The target is a TonB C-terminal domain-containing protein from Flavobacteriaceae; TonB proteins are best known for passing energy to transporters in the bacterial outer membrane. The binder is a 93-residue minibinder. All the structures here are models, and every statement about binding is a computed prediction, not something measured at the bench.

Target sequence: MQKNTFQVKLKLVLLFMFSLFFTSFNSSELYINSEDFIEFYQAEQIPVFKGCDEMLTRKEAVECFNKKMTNHVKRNFTYPEEALENRIQGRVDVTFIISESGLIKDIKAIATNEKEYEKKILETEATRIVSLLPKFIPGKHQGKIVNIKYGLPITFKMM

Starting design: DKFILNLNIIGGNDFEKTLKGDDDESLEESLDKIIDEIDELIEEFKDEEDVVEALKYVRELLEEIKETGEVQQDLVPIGSKKGRLFIVLYFLP

Co-folded model of the target and the binder:
Amino acid sequence: MQKNTFQVKLKLVLLFMFSLFFTSFNSSELYINSEDFIEFYQAEQIPVFKGCDEMLTRKEAVECFNKKMTNHVKRNFTYPEEALENRIQGRVDVTFIISESGLIKDIKAIATNEKEYEKKILETEATRIVSLLPKFIPGKHQGKIVNIKYGLPITFKMM
Amino acid sequence: DKFILNLNIIGGNDFEKTLKGDDDESLEESLDKIIDEIDELIEEFKDEEDVVEALKYVRELLEEIKETGEVQQDLVPIGSKKGRLFIVLYFLP
Repeated sequence: MQKNTFQVKLKLVLLFMFSLFFTSFNSSELYINSEDFIEFYQAEQIPVFKGCDEMLTRKEAVECFNKKMTNHVKRNFTYPEEALENRIQGRVDVTFIISESGLIKDIKAIATNEKEYEKKILETEATRIVSLLPKFIPGKHQGKIVNIKYGLPITFKMM
Repeated sequence: DKFILNLNIIGGNDFEKTLKGDDDESLEESLDKIIDEIDELIEEFKDEEDVVEALKYVRELLEEIKETGEVQQDLVPIGSKKGRLFIVLYFLP
């Protein structure tokens, strides 16, 4: 009788230790990702914009990325009609994450305008343009695919 | 310091130009050269009033950078009353 009780207690302890190990392992894996990022210009290999060569030097890669970003805005930008009619101008500081999958996430657009109405108009257009960005080849740092934070100020000007 | 300026004119006769400083120049030297190229473009487009206005605005931006000695990347969509769009990107990598 005591041998059977001891074996049952030992089996219960082993099952409990296995459960704790599994929970700890899963929790550790859940903590690893997505909140960490590298700033764009600090990454050893920047993300590759669709249409840029993957074999460029770093300097050429930055130039190609920025040229493609300019062309992306050129193709998609529309000065909002209400902003035209009311001559609304301003700077919008846009940040977003180019994820490890190459998809865009966490778009934040912050305008400096004093009036909330004006801020919303400009922030909406800046967010829309960034949301249309194509899938990237993700950036790398220290041999690993990483999340990249990119910052793009956009200054809306009326002439 | 290699300052880079991309100019795009959209509508009518589309135009794209990239203006660059050299890596072994000061920022001021690079900006002086790029401003000279902007002045040449102003003369080239002298019959297109909205293009000249946009180029003069770009010239003012460059003069401000030269005075402060500081540059941050900026993308500048410029709308004109004629419905033409100018896209300007400048940065110092």

The starting design lays its strand 3 along a target strand. Binder residues Leu75, Pro77 and Gly79 pair backbone to backbone with target residues Pro153, Thr155, Lys157 and Met159, while the side chains of Leu75 and Pro77 reach Val73, Phe77, Ile154 and Phe156 of the target. Strands 1 and 4 lie over target helices, with binder Ile4, Asn8, Ile10, Ile87, Leu89 and Phe91 meeting Glu63, Asn66 and Lys74. Around the edge, binder Lys2 and Lys20 pair with target Glu63, and Asp23 pairs with Lys59. On helix 2, Glu53 and Tyr57 cover the end of the target strand.

Each variant below carries one swap, made on the incumbent, meaning the best design so far.

## Q73K

The first variant swapped Gln73, in the loop just before strand 3, for lysine. The modelled interaction got much weaker, and the starting design remained the incumbent. Gln73 had hydrogen-bonded to target Tyr41 and Tyr150. With Lys73 the model gave no reliable placement, so its new contacts can't be read. A likely factor is the positive charge, which replaced a neutral side chain that suited two tyrosines.

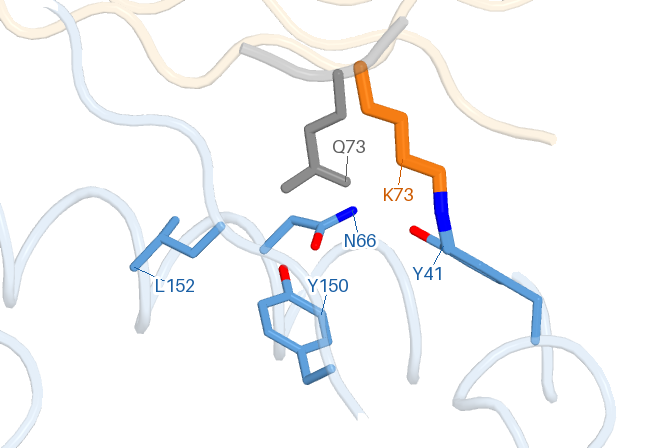
Q73K, with the old side chain in gray, the new one in orange and target residues Tyr41, Asn66, Tyr150 and Leu152 in blue. Each close-up shows one of several predicted models, with close polar atoms joined by dashes; a bond that most other predictions lack is treated as absent in the text.

## G79A

Next, Gly79 near the end of strand 3 became alanine. This variant was superior by the score and became the new incumbent. The backbone hydrogen bonds to target Lys157 and Met159 stayed, and the added methyl group now touched target Tyr79. Binder Lys81 also no longer sat close to the like-charged Arg87 of the target. The small nonpolar contact probably helped, though the model can't separate it from that relief.

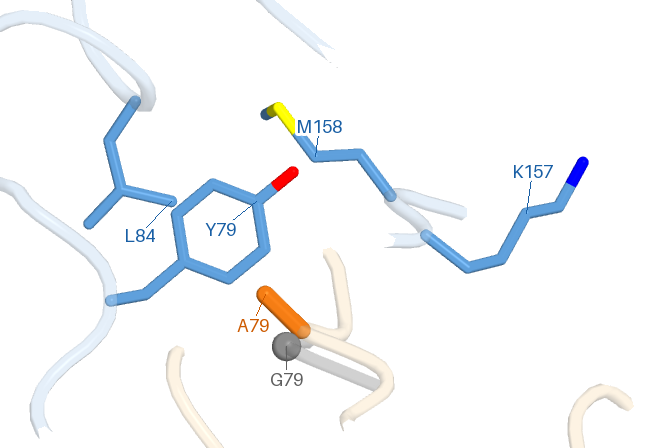
G79A, shown with target residues Tyr79, Leu84, Lys157 and Met158.

## N6D

Asn6, on strand 1, was swapped for aspartate. Predicted affinity decreased sharply, so the incumbent kept its asparagine. Asn6 had only grazed target Lys67 and Thr70, and Asp6 made no lasting contact at all, even with a lysine nearby. Elsewhere, Gln73 lost hydrogen bonds to target Tyr41 and Asn66, while Phe86 gained contact with Val73 and Lys74. An unpaired negative charge may be costly here, but these contacts don't fully account for so large a drop.

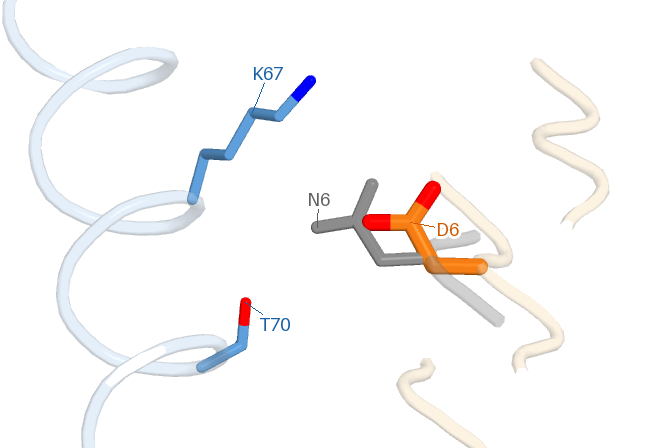
N6D, shown with target residues Lys67 and Thr70.

## I10W

Here Ile10, also on strand 1, gave way to tryptophan. The swap was predicted to be severely damaging, and the incumbent stood. Both side chains rested against target Lys74, so the much larger ring system found no additional partner. Gln73 lost its hydrogen bond to target Asn66. The extra bulk may simply fit poorly, though the contacts show no clear cause.

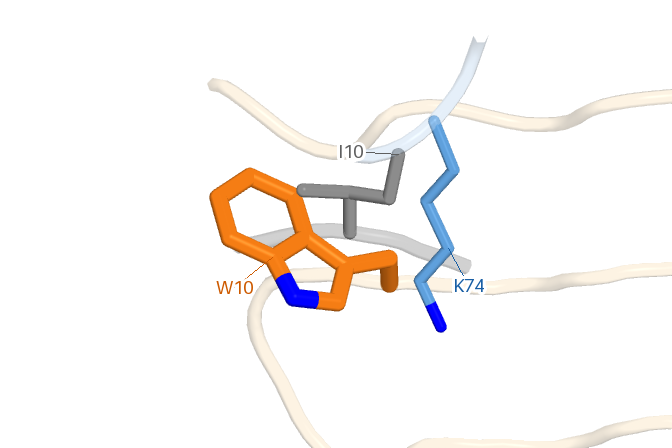
I10W, shown with target residue Lys74.

## A79S

Position 79 came up again, this time with Ala79 changed to serine. The variant scored far below the incumbent, which kept alanine. Ala79 had touched target Tyr79 while its backbone bonded to Lys157 and Met159; with Ser79 the model no longer settled on a dependable arrangement. Serine is close to alanine in size, so the added polarity is the likelier problem.

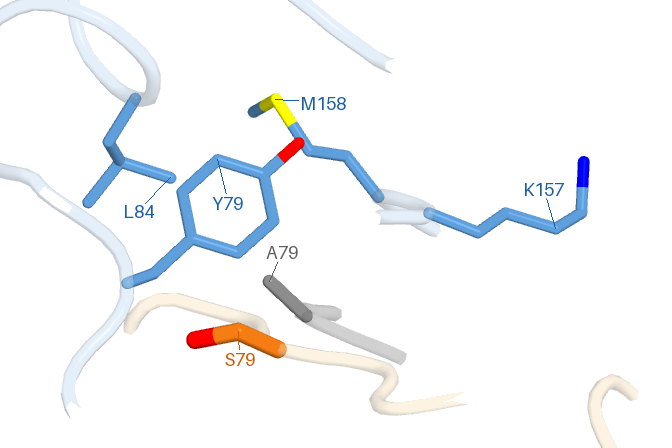
A79S, shown with target residues Tyr79, Leu84, Lys157 and Met158.

## L89V

Leu89, on strand 4, was shortened to valine. The score hardly moved, so the swap was predicted to be tolerated but was not carried forward. Leu89 had lain against target Asn66 and Thr70, and Val89 kept only Thr70. Lys20 also lost its salt bridge with Glu63, and Leu75 its contact with Leu152. A smaller nonpolar side chain seems to have been enough in this background, where residue 6 was still asparagine.

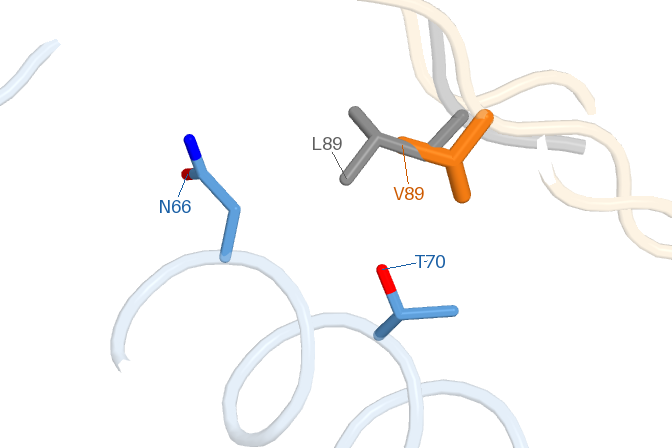
L89V in the Asn6 background, shown with target residues Asn66 and Thr70.

## F91Y

Phe91, near the end of strand 4, became tyrosine, which adds a single hydroxyl group. By the score this was far inferior, and phenylalanine stayed in the incumbent. Phe91 had packed against target Asn66, whereas Tyr91 held no steady contact. The whole pose shifted too: the Glu16 salt bridge with Lys67 was lost, while Asp74 gained one with Arg91. The added polar group may be unwelcome, but the shift makes a single cause hard to assign.

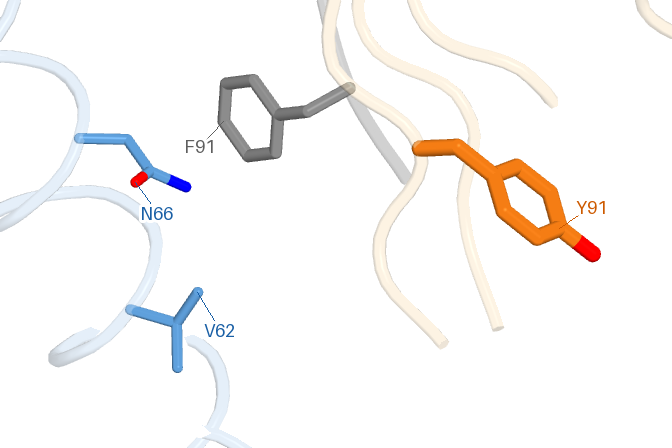
F91Y, shown with target residues Val62 and Asn66.

## N6Y

Asn6 was then swapped for tyrosine. The modelled interaction got stronger, and this variant became the incumbent. Where Asn6 had grazed the helix, Tyr6 lay against target Asn66, Lys67 and Thr70, and its side chain hydrogen-bonded to the backbone of Glu63. Leu75 and Ile87 also picked up contacts with Ile154 and Val73. A larger, partly nonpolar side chain probably covers this patch better than asparagine could.

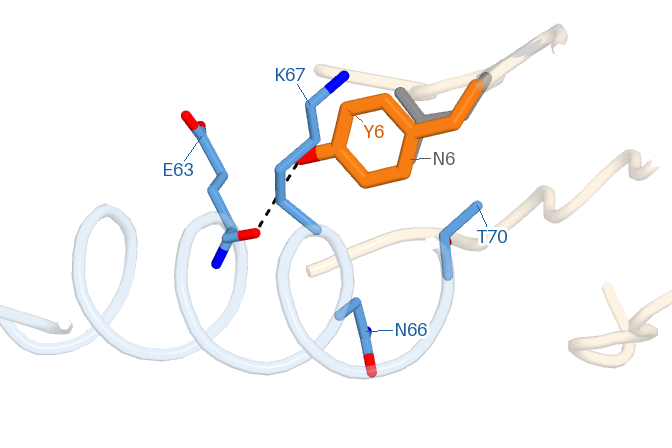
N6Y, shown with target residues Glu63, Asn66, Lys67 and Thr70.

## F91D

With Tyr6 in place, Phe91 was changed to aspartate. Predicted affinity fell steeply, and the incumbent was unchanged. Phe91 had covered target Val62, Glu63 and Asn66; Asp91 only brushed Tyr41. Lys2 lost its salt bridge with Glu63, and Tyr6 lost its contacts with Glu63 and Asn66. A negative charge is a poor substitute for an aromatic ring beside a valine and a glutamate, which likely explains much of the loss.

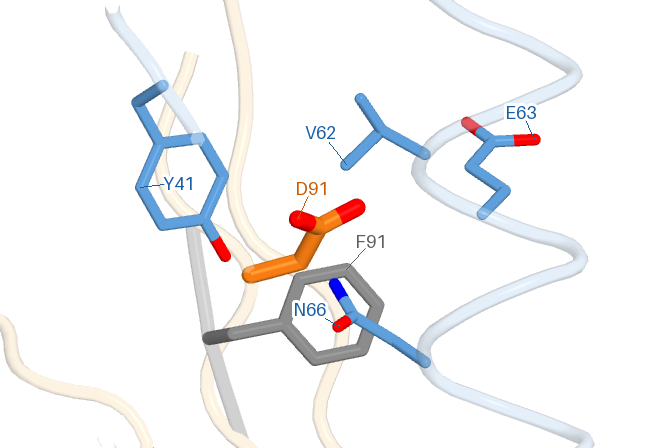
F91D, shown with target residues Tyr41, Val62, Glu63 and Asn66.

## Y6I

This variant replaced Tyr6 with isoleucine. It came out level with the incumbent, which kept its tyrosine. Ile6 gave up the hydrogen bond to the Glu63 backbone and the contact with Asn66, yet still lay against target Lys67 and Thr70. Glu16 lost its salt bridge with Lys67, while Thr18 moved into contact with that lysine. Nonpolar bulk may therefore account for much of what tyrosine offers here.

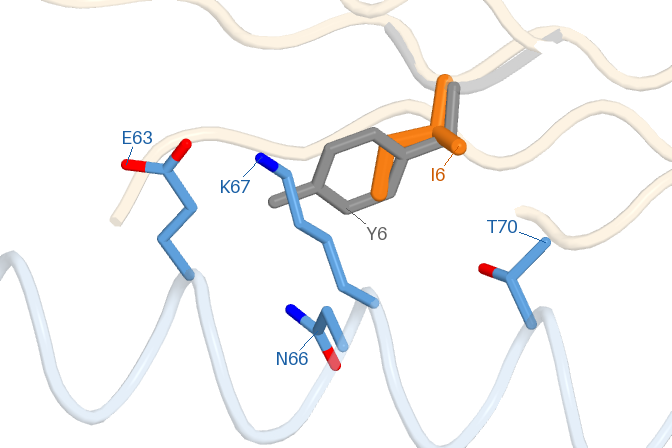
Y6I, shown with target residues Glu63, Asn66, Lys67 and Thr70.

## Y57E

On helix 2, Tyr57 was swapped for glutamate. The change was predicted to be highly damaging, and it was dropped. Tyr57 had covered target Lys157 and Met159, and with Glu57 the model could not place the interface reliably. Glutamate might have attracted the lysine, but it offers little to the nonpolar methionine, which may be why the exchange did not pay.

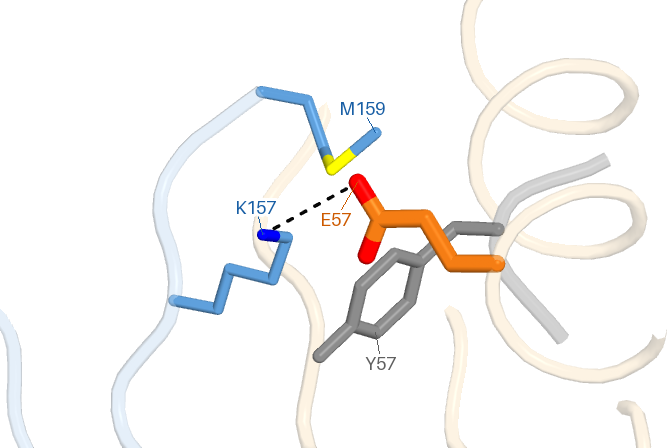
Y57E, shown with target residues Lys157 and Met159.

## K81T

Lys81, in the loop after strand 3, became threonine. Predicted affinity was essentially unchanged, and the incumbent kept lysine. Lys81 had rested against target Met159, which the shorter Thr81 only just reached. Gln72 also lost its hydrogen bond to Arg91. The contact made by Lys81 seems to contribute little.

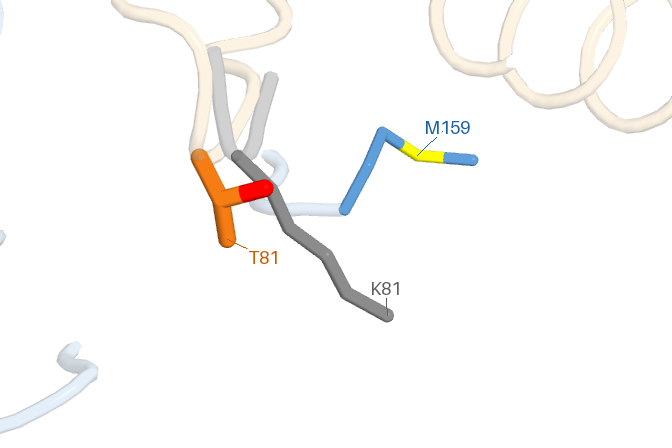
K81T, shown with target residue Met159.

## I87F

In the middle of strand 4, Ile87 was enlarged to phenylalanine. The variant scored below the incumbent, so isoleucine remained. Phe87 kept the contacts with target Val73 and Lys74 and added Phe77. Against that, Tyr6 lost Thr70, Leu75 lost Ile154 and Pro77 lost Phe156. The larger ring may have gained its new neighbour at the expense of packing on either side.

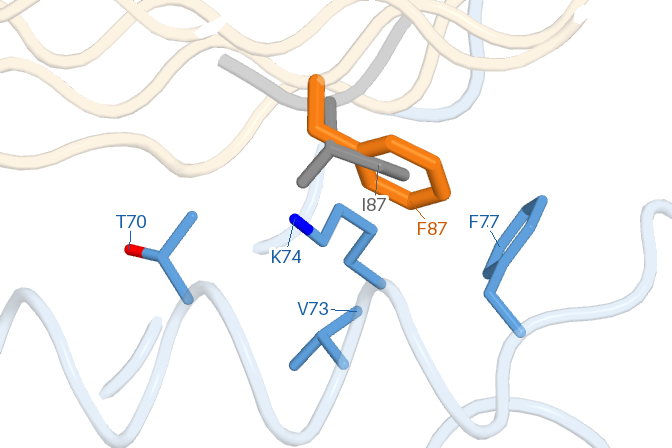
I87F, shown with target residues Thr70, Val73, Lys74 and Phe77.

## L89V, now beside Tyr6

The leucine-to-valine swap at position 89 was repeated, now with tyrosine at position 6. This time the modelled interaction got weaker, and Leu89 stayed. Val89 traded target Asn66 for Thr70, and Tyr6 lost both its hydrogen bond to the Glu63 backbone and its contact with Asn66. Leucine's extra size may help keep Tyr6 in place, which would fit the milder result seen with Asn6.

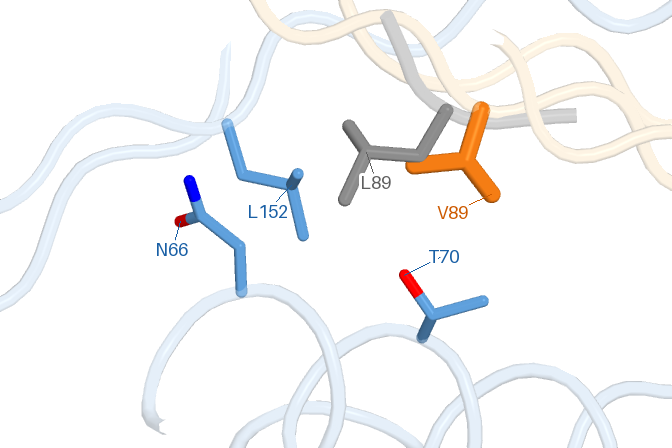
L89V in the Tyr6 background, shown with target residues Asn66, Thr70 and Leu152.

## A79M

Ala79 was lengthened to methionine. The result was a near tie, and alanine was retained. Met79 kept the contact with target Tyr79 and the backbone bonds to Lys157 and Met159, and it also reached Leu84. Pro77, however, lost Phe156. The longer nonpolar side chain appears to fit, without a predicted gain.

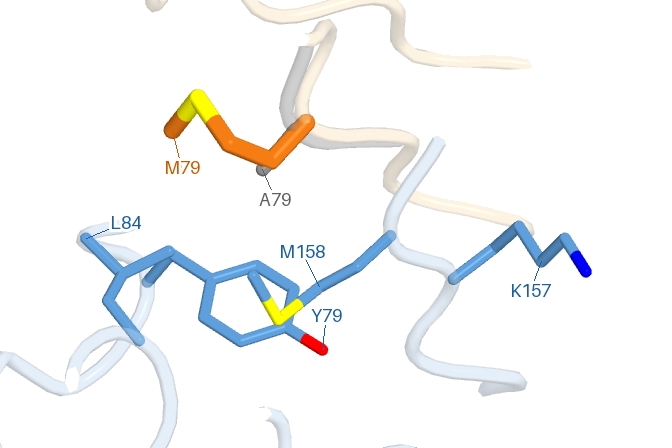
A79M, shown with target residues Tyr79, Leu84, Lys157 and Met158.

## A79N

Asparagine then took the place of Ala79. It was far inferior by the score, and the incumbent held. Asn79 itself kept every contact alanine had made, but Glu16 lost its salt bridge with Lys67, Pro77 lost Phe156 and Ile87 lost Val73. As with serine, a polar side chain seems ill suited to this spot.

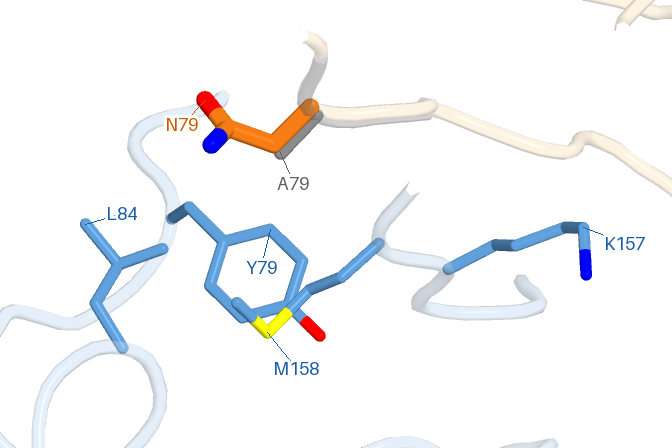
A79N, shown with target residues Tyr79, Leu84, Lys157 and Met158.

## E16Y

Glu16, on strand 2, was swapped for tyrosine. Predicted affinity dropped heavily, and glutamate stayed. Glu16 had formed salt bridges with target Lys67 and Lys74, while Tyr16 merely lay against Lys67. Lys2 also lost its salt bridge with Glu63, and Tyr6 lost Thr70. Removing a negative charge that faced two lysines is the likeliest reason.

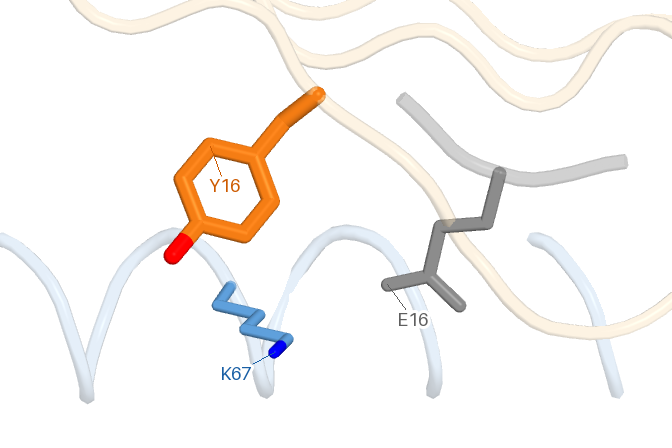
E16Y, with the old binder laid onto the new pose and target residue Lys67 shown.

## The final design

The best design overall is the starting sequence with G79A and N6Y, and it is predicted to bind better than the start.

Final design: DKFILYLNIIGGNDFEKTLKGDDDESLEESLDKIIDEIDELIEEFKDEEDVVEALKYVRELLEEIKETGEVQQDLVPIASKKGRLFIVLYFLP

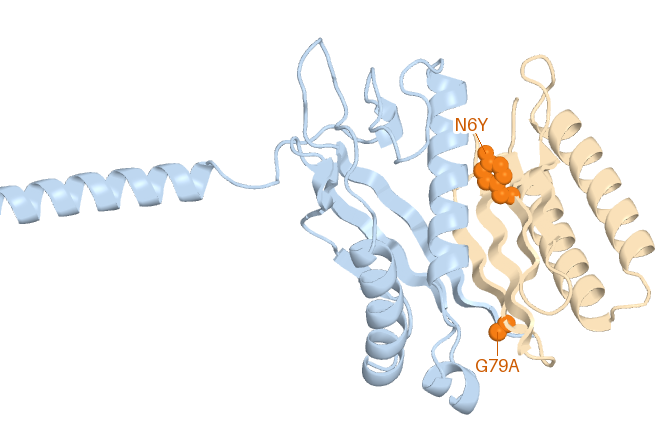
The whole final complex, with the target in pale blue, the binder in pale orange and the side chains that differ from the start as orange spheres.

## What this target wants from a binder

The predictions favor a strand that pairs with target residues 153 to 159 and carries nonpolar side chains. At position 79 on that strand, alanine beat glycine and methionine matched alanine, while serine and asparagine fared badly. The spot calls for something nonpolar, and polar groups are best avoided.

Over the target helix around Glu63 to Thr70, position 6 favors a sizeable side chain with nonpolar surface: tyrosine and isoleucine were level, and aspartate did poorly. Position 91 favors phenylalanine, since both tyrosine and aspartate cost a great deal. Leucine is the safer choice at 89, because valine was tolerated beside Asn6 but not beside Tyr6. Isoleucine is favored over bulkier aromatics at positions 10 and 87.

Charge matters where the target offers a partner. Glutamate at 16 suits Lys67 and Lys74, though tyrosine was the only alternative tried. Likewise, a single swap each supports keeping neutral, polar glutamine at 73 near Tyr41 and Tyr150, and tyrosine at 57 over Lys157 and Met159. Position 81 looks permissive, with lysine and threonine about equal, so it may be a good place to change for other reasons.